The target is a protein of the universal stress protein family from Desulfovibrionaceae.

Target sequence: MPMSFSKILLPVDGSEHARLALRHALALAEGGSTVVLVHSYGDIPALIGGEAREQLMKECVTEADALLEPYRTALSGAGVPYVEHVVVGAPVQAILSVCEREACDLIVMGSRGLTDFEGMVMGSVAHGVLHQSTVPVLVAR

Starting minibinder sequence: DEYFELELDGEVSLYLSRKAFNALGLTFESLVELFREVASKLGVSNDILEFIYDGRRIFRRRPR

Folding the sequences together gives this model.
Amino acid sequence: MPMSFSKILLPVDGSEHARLALRHALALAEGGSTVVLVHSYGDIPALIGGEAREQLMKECVTEADALLEPYRTALSGAGVPYVEHVVVGAPVQAILSVCEREACDLIVMGSRGLTDFEGMVMGSVAHGVLHQSTVPVLVAR
Amino acid sequence: DEYFELELDGEVSLYLSRKAFNALGLTFESLVELFREVASKLGVSNDILEFIYDGRRIFRRRPR
């Protein structure tokens, strides 16, 4: 089996572990892989509606754009093609759904995200992904 | 919920669920080869290689 990955899914959330995952994705992308960036800003409680919900969504989009910029710069600088998915929803479901839709053959992600505490060995998102993924998952810690 | 964990250099691990293992048609030998190639591409000196199945270590080999 040739040891090249065609599409590498890279979940991002601005954490140090997500940035570490980017470095590994770049190393694995040698030889023509595409990187699929995915960011989820989670579910918005149903209780929040109307104008408040619209304002929150606008802020989430703005934050996602700023968050993605360092990844865009790194991938472009390395000459690695990439696509972006910014979705609303639970992170595990978002990651698995995009992985399937884009036909990714590897997930590269950090062991923890921004909301995980320092002493946690494996964050809830990484834990959920590694148990449910139909492709290999590389976890950077 | 069963998965394989292959630890690289203590900083990176490769995980493979039972679903992924079956879907990719892997054998234990081809899993080791996949792991070896990933370690090579990452340039990690891979001081420790472990296989964990169902929470138990089932294989450990020295780095190449």

All structures and binding effects described here are computed predictions, and none has been measured.

## Variant 1: L16S

The swap L16S puts a small polar side chain on the binder's second strand, where leucine rests against the target's P136. The variant ranks far worse than the starting design. No reliable bound arrangement emerges for it, which suggests that the nonpolar proline ring needs a hydrophobic partner that serine cannot supply.

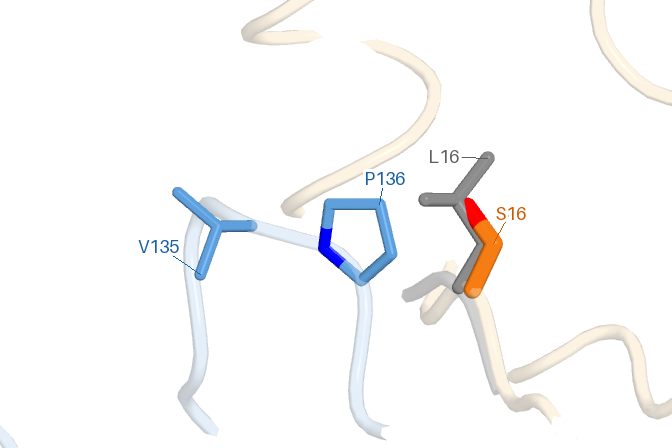
L16S near target V135 and P136, with the old side chain in gray, the new one in orange and target residues in blue. Throughout, dashed lines are the polar contacts of just the one model drawn; some don't hold up in repeat predictions, and the text doesn't count them.

## Variant 2: E11R and L42P

E11R reverses the charge of a second-strand residue whose backbone hydrogen-bonds to that of target R141. L42P replaces a leucine in the binder's second helix that touches target H24, L28 and L138. Together they underperform the starting design in silico, and the binder's placement becomes uncertain. Proline may disturb the helix and arginine may repel R141, but the two effects cannot be separated.

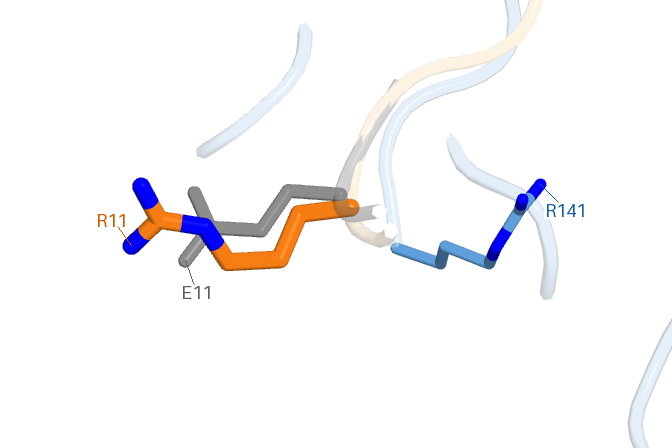
E11R beside the target's R141.

## Variant 3: E11D and A20K

E11D shortens the side chain of the same backbone partner of target R141, keeping its charge. A20K lengthens a first-helix residue that lies against target T134 and V135. This pair ranks far worse than the start and yields no dependable model of the complex. A long, charged lysine may not fit where alanine sits, though aspartate, generally a poor strand former, could also contribute.

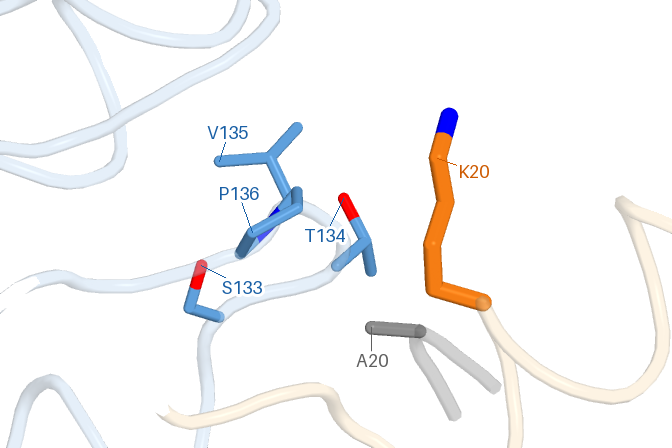
A20K beside the target loop from S133 to P136.

## Variant 4: L14F

On the binder's second strand, L14F substitutes an aromatic ring for a leucine that contacts target L138. The result ranks worse, and the starting design stays in place. F14 reaches target L106 and P136 as well as L138, and binder K41 gains a salt bridge to target E30. These added contacts do not explain the decline; possibly the rigid ring fits less comfortably than leucine.

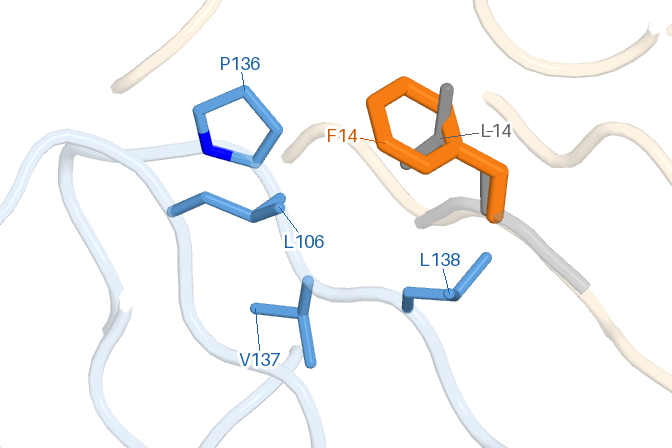
L14F among target L106, P136, V137 and L138.

## Variant 5: Y15A

Y15A removes a second-strand ring that lies against target M122, L130 and V139, at a position whose backbone pairs with target V137. In silico, the variant underperforms the start. A15 keeps the backbone hydrogen bond and the contact with L130 but no longer reaches M122 or V139. The likely cost is poorer coverage of this hydrophobic patch.

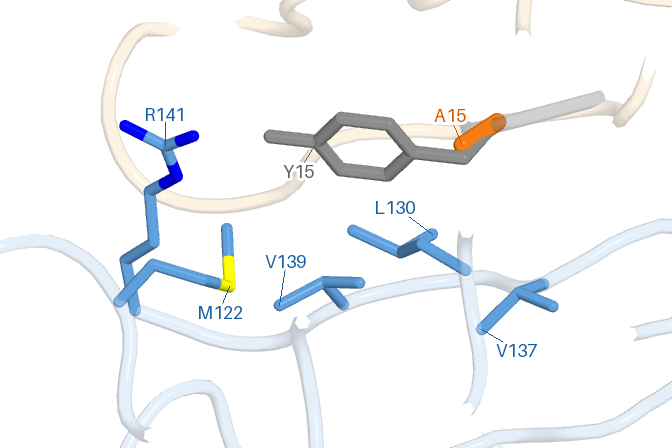
Y15A with target M122, L130, V137, V139 and R141.

## Variant 6: V12A

V12A trims a second-strand valine that touches target H24 and L138. It ranks far better than the start and becomes the best design so far. A12 retains both contacts and adds a backbone hydrogen bond to target R141, while binder L34 now meets target F5. The smaller side chain probably lets the strand settle closer to the target, outweighing valine's usual advantage in strands.

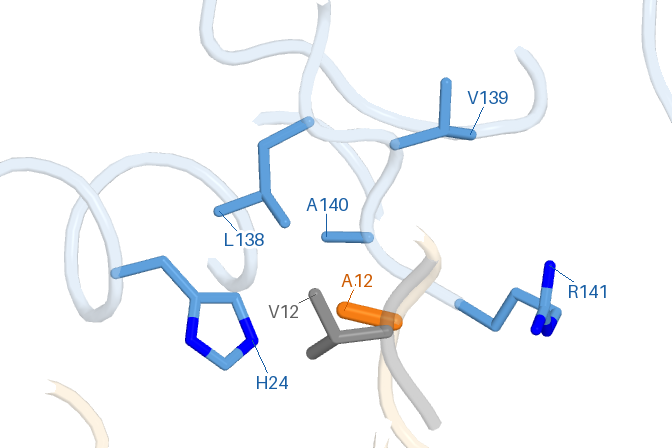
V12A near target H24 and the stretch from L138 to R141.

## Variant 7: L14Y

With A12 carried forward, L14Y places a tyrosine where the binder's leucine meets target L138. The variant underperforms the best design so far by a wide margin in silico, and no convincing docked structure is predicted. As with phenylalanine, the ring may be too bulky, and tyrosine would also bring a hydroxyl into largely nonpolar surroundings.

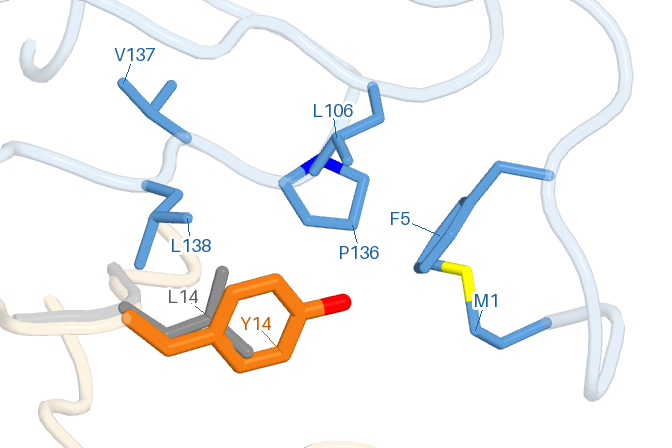
L14Y with target M1, F5, L106 and P136 through L138.

## Variant 8: E33H

E33H exchanges an acidic residue for histidine in the binder's second helix, where glutamate only grazes target M1. The ranking is essentially unchanged, and the swap is not kept. H33 has no lasting contact with the target, so this position probably contributes little to recognition.

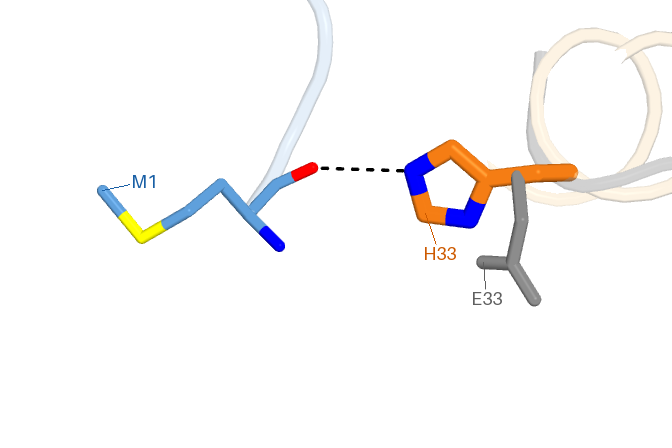
E33H near the target's M1.

## Variant 9: A20G

A20G removes the methyl group with which this first-helix residue meets target T134 and V135. The variant ranks about level with the best design so far, which retains alanine. G20 only brushes target S133 and T134, and binder L24 loses target P136. Meanwhile, binder L16 and V38 gain contacts with target V135 and L28, respectively. The gains may offset the losses, and the methyl group appears dispensable.

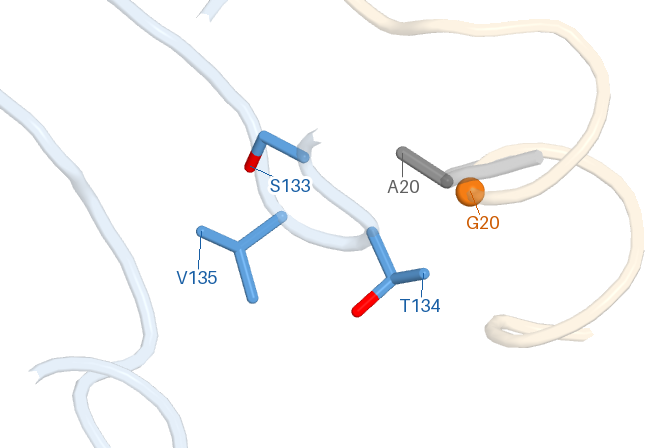
A20G beside target S133, T134 and V135.

## Variant 10: L16E

L16E introduces a negative charge where the binder's leucine covers target P136. Against the best design so far, it ranks far worse. E16 makes only glancing contact with target V135 and P136, binder L24 also loses P136, and binder Y3 parts from target H131. Like the serine result, this points to a need for nonpolar packing, since a carboxylate is costly to remove from water without a compensating partner.

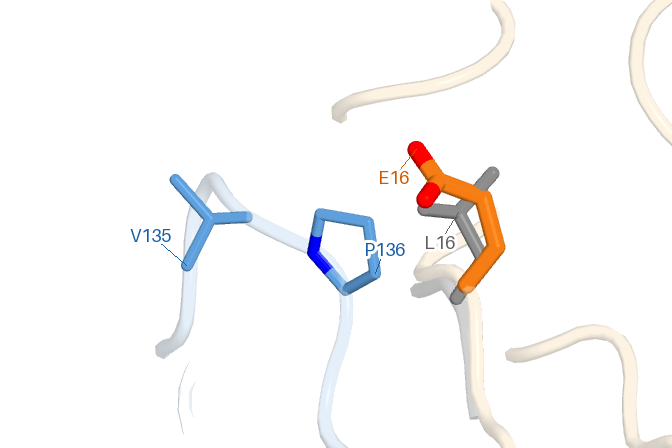
L16E next to target V135 and P136.

## Variant 11: L24V and L42M

L24V shortens a first-helix leucine that touches target P136, while L42M places a flexible methionine where leucine meets target H24, L28 and L138. The combination underperforms in silico and is set aside. M42 preserves those contacts, but V24 leaves P136 and merely skims target T134, and binder A12 loses target H24. Reduced cover of the proline is a plausible cause, although neither swap is tested alone.

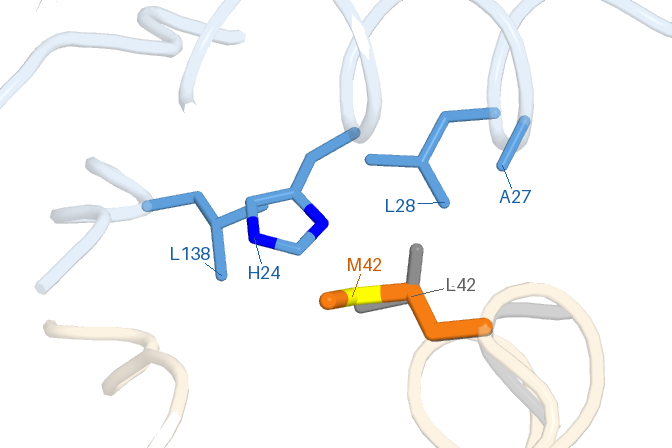
L42M among target H24, A27, L28 and L138.

## Variant 12: D47A and Y53R

D47A and Y53R alter the binder's third strand, where neither original residue has a persistent contact with the target. The pair ranks better, and both swaps join A12 in the best design so far. A47 and R53 also stay clear of the target, so contacts do not explain the gain. An effect on the binder's fold or net charge is possible, from either swap or both.

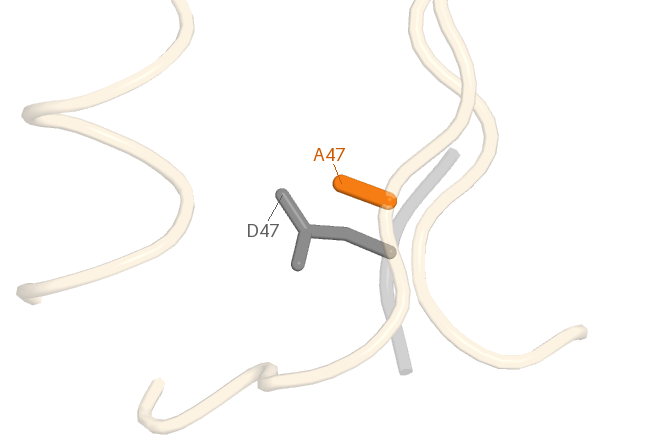
D47A on the binder, with no target residue near enough to be drawn.

## Variant 13: L14F and Y15H

L14F enlarges the binder residue facing target L138, and Y15H puts a smaller, more polar ring where tyrosine touches target M122, L130 and V139. This variant ranks far worse than the best design so far.

F14 contacts target F5, L106, P136 and L138. H15 keeps L130, V139 and the backbone bond to target V137, but loses M122. Binder E7 gains a salt bridge to target R141, while binder Y3 and L34 lose target H131 and F5, respectively. Crowding at position 14 and thinner hydrophobic cover at 15 may add up, in keeping with the earlier single swaps at these positions.

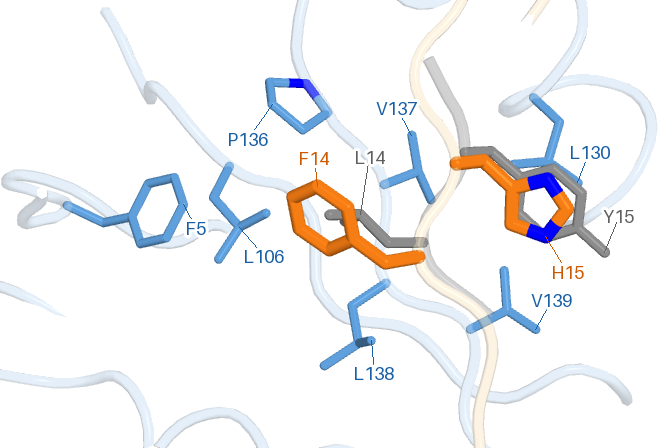
L14F and Y15H with target F5, L106, L130 and P136 through V139.

## Variant 14: L16V

L16V substitutes a shorter, beta-branched side chain for the binder leucine on target P136. It outperforms the best design so far in silico and is carried forward. V16 touches the same proline, so the contacts alone offer no explanation. Unlike serine and glutamate, valine keeps the site hydrophobic, and its preference for strands may help hold the backbone in shape for pairing.

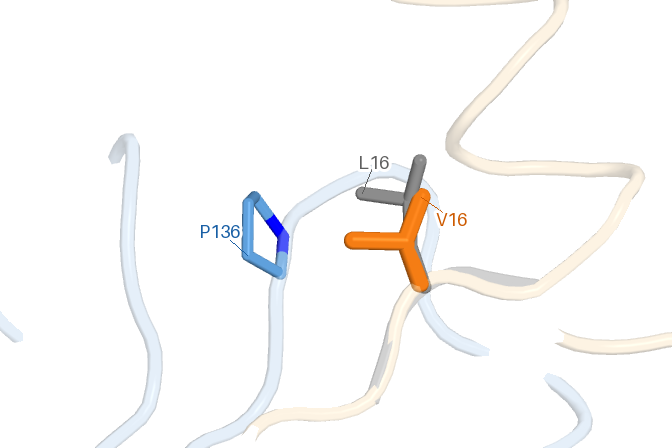
L16V against the target's P136.

## Variant 15: S40R

S40R adds a long, positively charged side chain to the binder's second helix, at a serine with no consistent target contact. The ranking holds about steady, and serine is retained. R40 finds no stable partner on the target either, which probably explains why so large a chemical change matters so little.

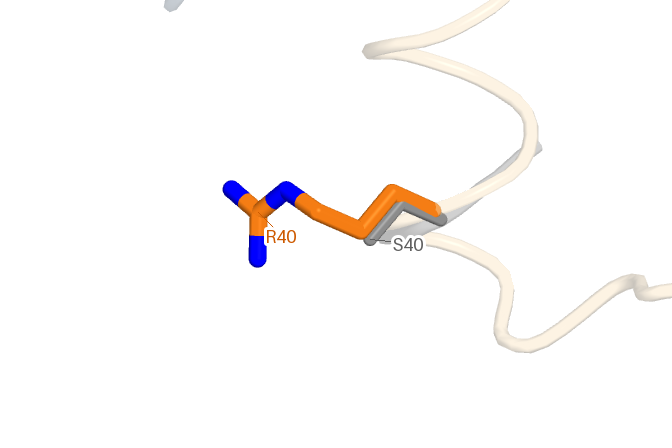
S40R on the binder, with no target residue within drawing range.

## Variant 16: L14F and V16I

L14F replaces the binder leucine that now touches target P136 and L138, and V16I adds a carbon to the nearby valine on P136. In silico, the pair underperforms the best design so far and is not adopted. F14 extends to target F5 and L106, and I16 stays on P136, but binder K19 and L42 lose target T134 and H24, respectively. The added bulk may nudge the helices away. L14F also ranks worse alone, whereas the effect of isoleucine remains unresolved.

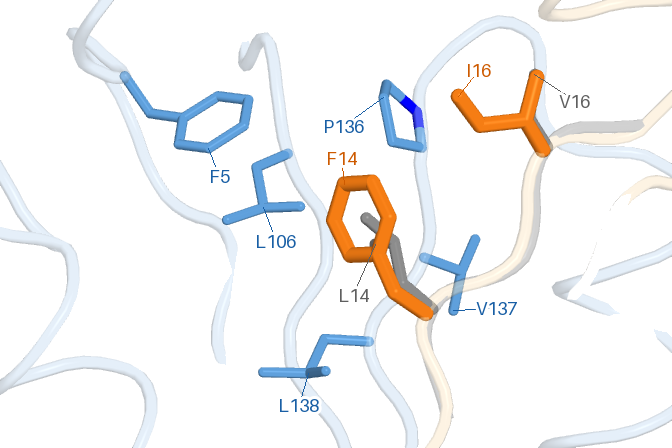
L14F and V16I with target F5, L106 and P136 through L138.

## The resulting design

The best design overall is variant 14, which carries V12A, L16V, D47A and Y53R. It ranks far better than the start, and its interface is predicted with confidence.

Final sequence: DEYFELELDGEASLYVSRKAFNALGLTFESLVELFREVASKLGVSNAILEFIRDGRRIFRRRPR

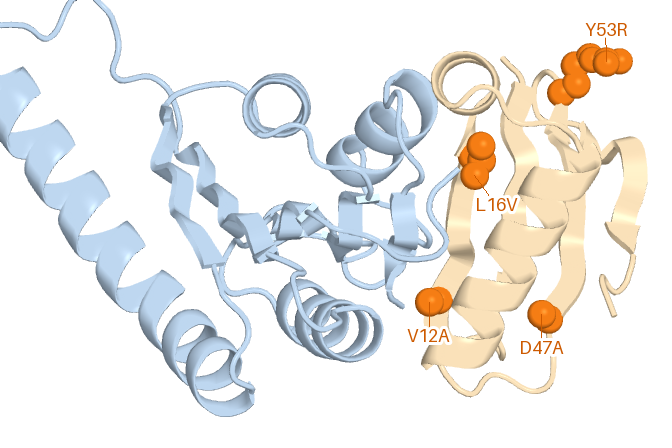
The whole final complex, with the target in pale blue, the binder in pale orange and the side chains that differ from the start as orange spheres.

## What the target wants

The predictions favor a binder strand that pairs with the target's V137 to R141 segment through the backbones of binder residues 11, 13 and 15. Along that strand, each side chain has its own preferred size. Binder position 12 does better with alanine than valine against target H24 and L138. Position 14 favors leucine over aromatic rings, whereas position 15 favors a tyrosine spanning target M122, L130 and V139. Position 16 calls for a hydrophobic residue on target P136, with valine the best of those tried.

The binder's helices complete the modelled interface. A small residue at 20 and leucine at 24 meet the target's T134 to P136 loop, binder L34 and V38 cover target F5, and binder L42 rests on target H24 and L28. The swaps tried at binder positions 33 and 40 make little difference, while A47 and R53 are favored as a pair without contacting the target.

The predictions argue against polar or charged residues at binder position 16, aromatic bulk at 14 and loss of the ring at 15. Lysine at 20, valine at 24 and proline at 42 are also suspect, though each appears only in a double swap. Touching more target residues does not by itself improve predicted binding, and side chains that fit the space around the paired strands appear to matter more.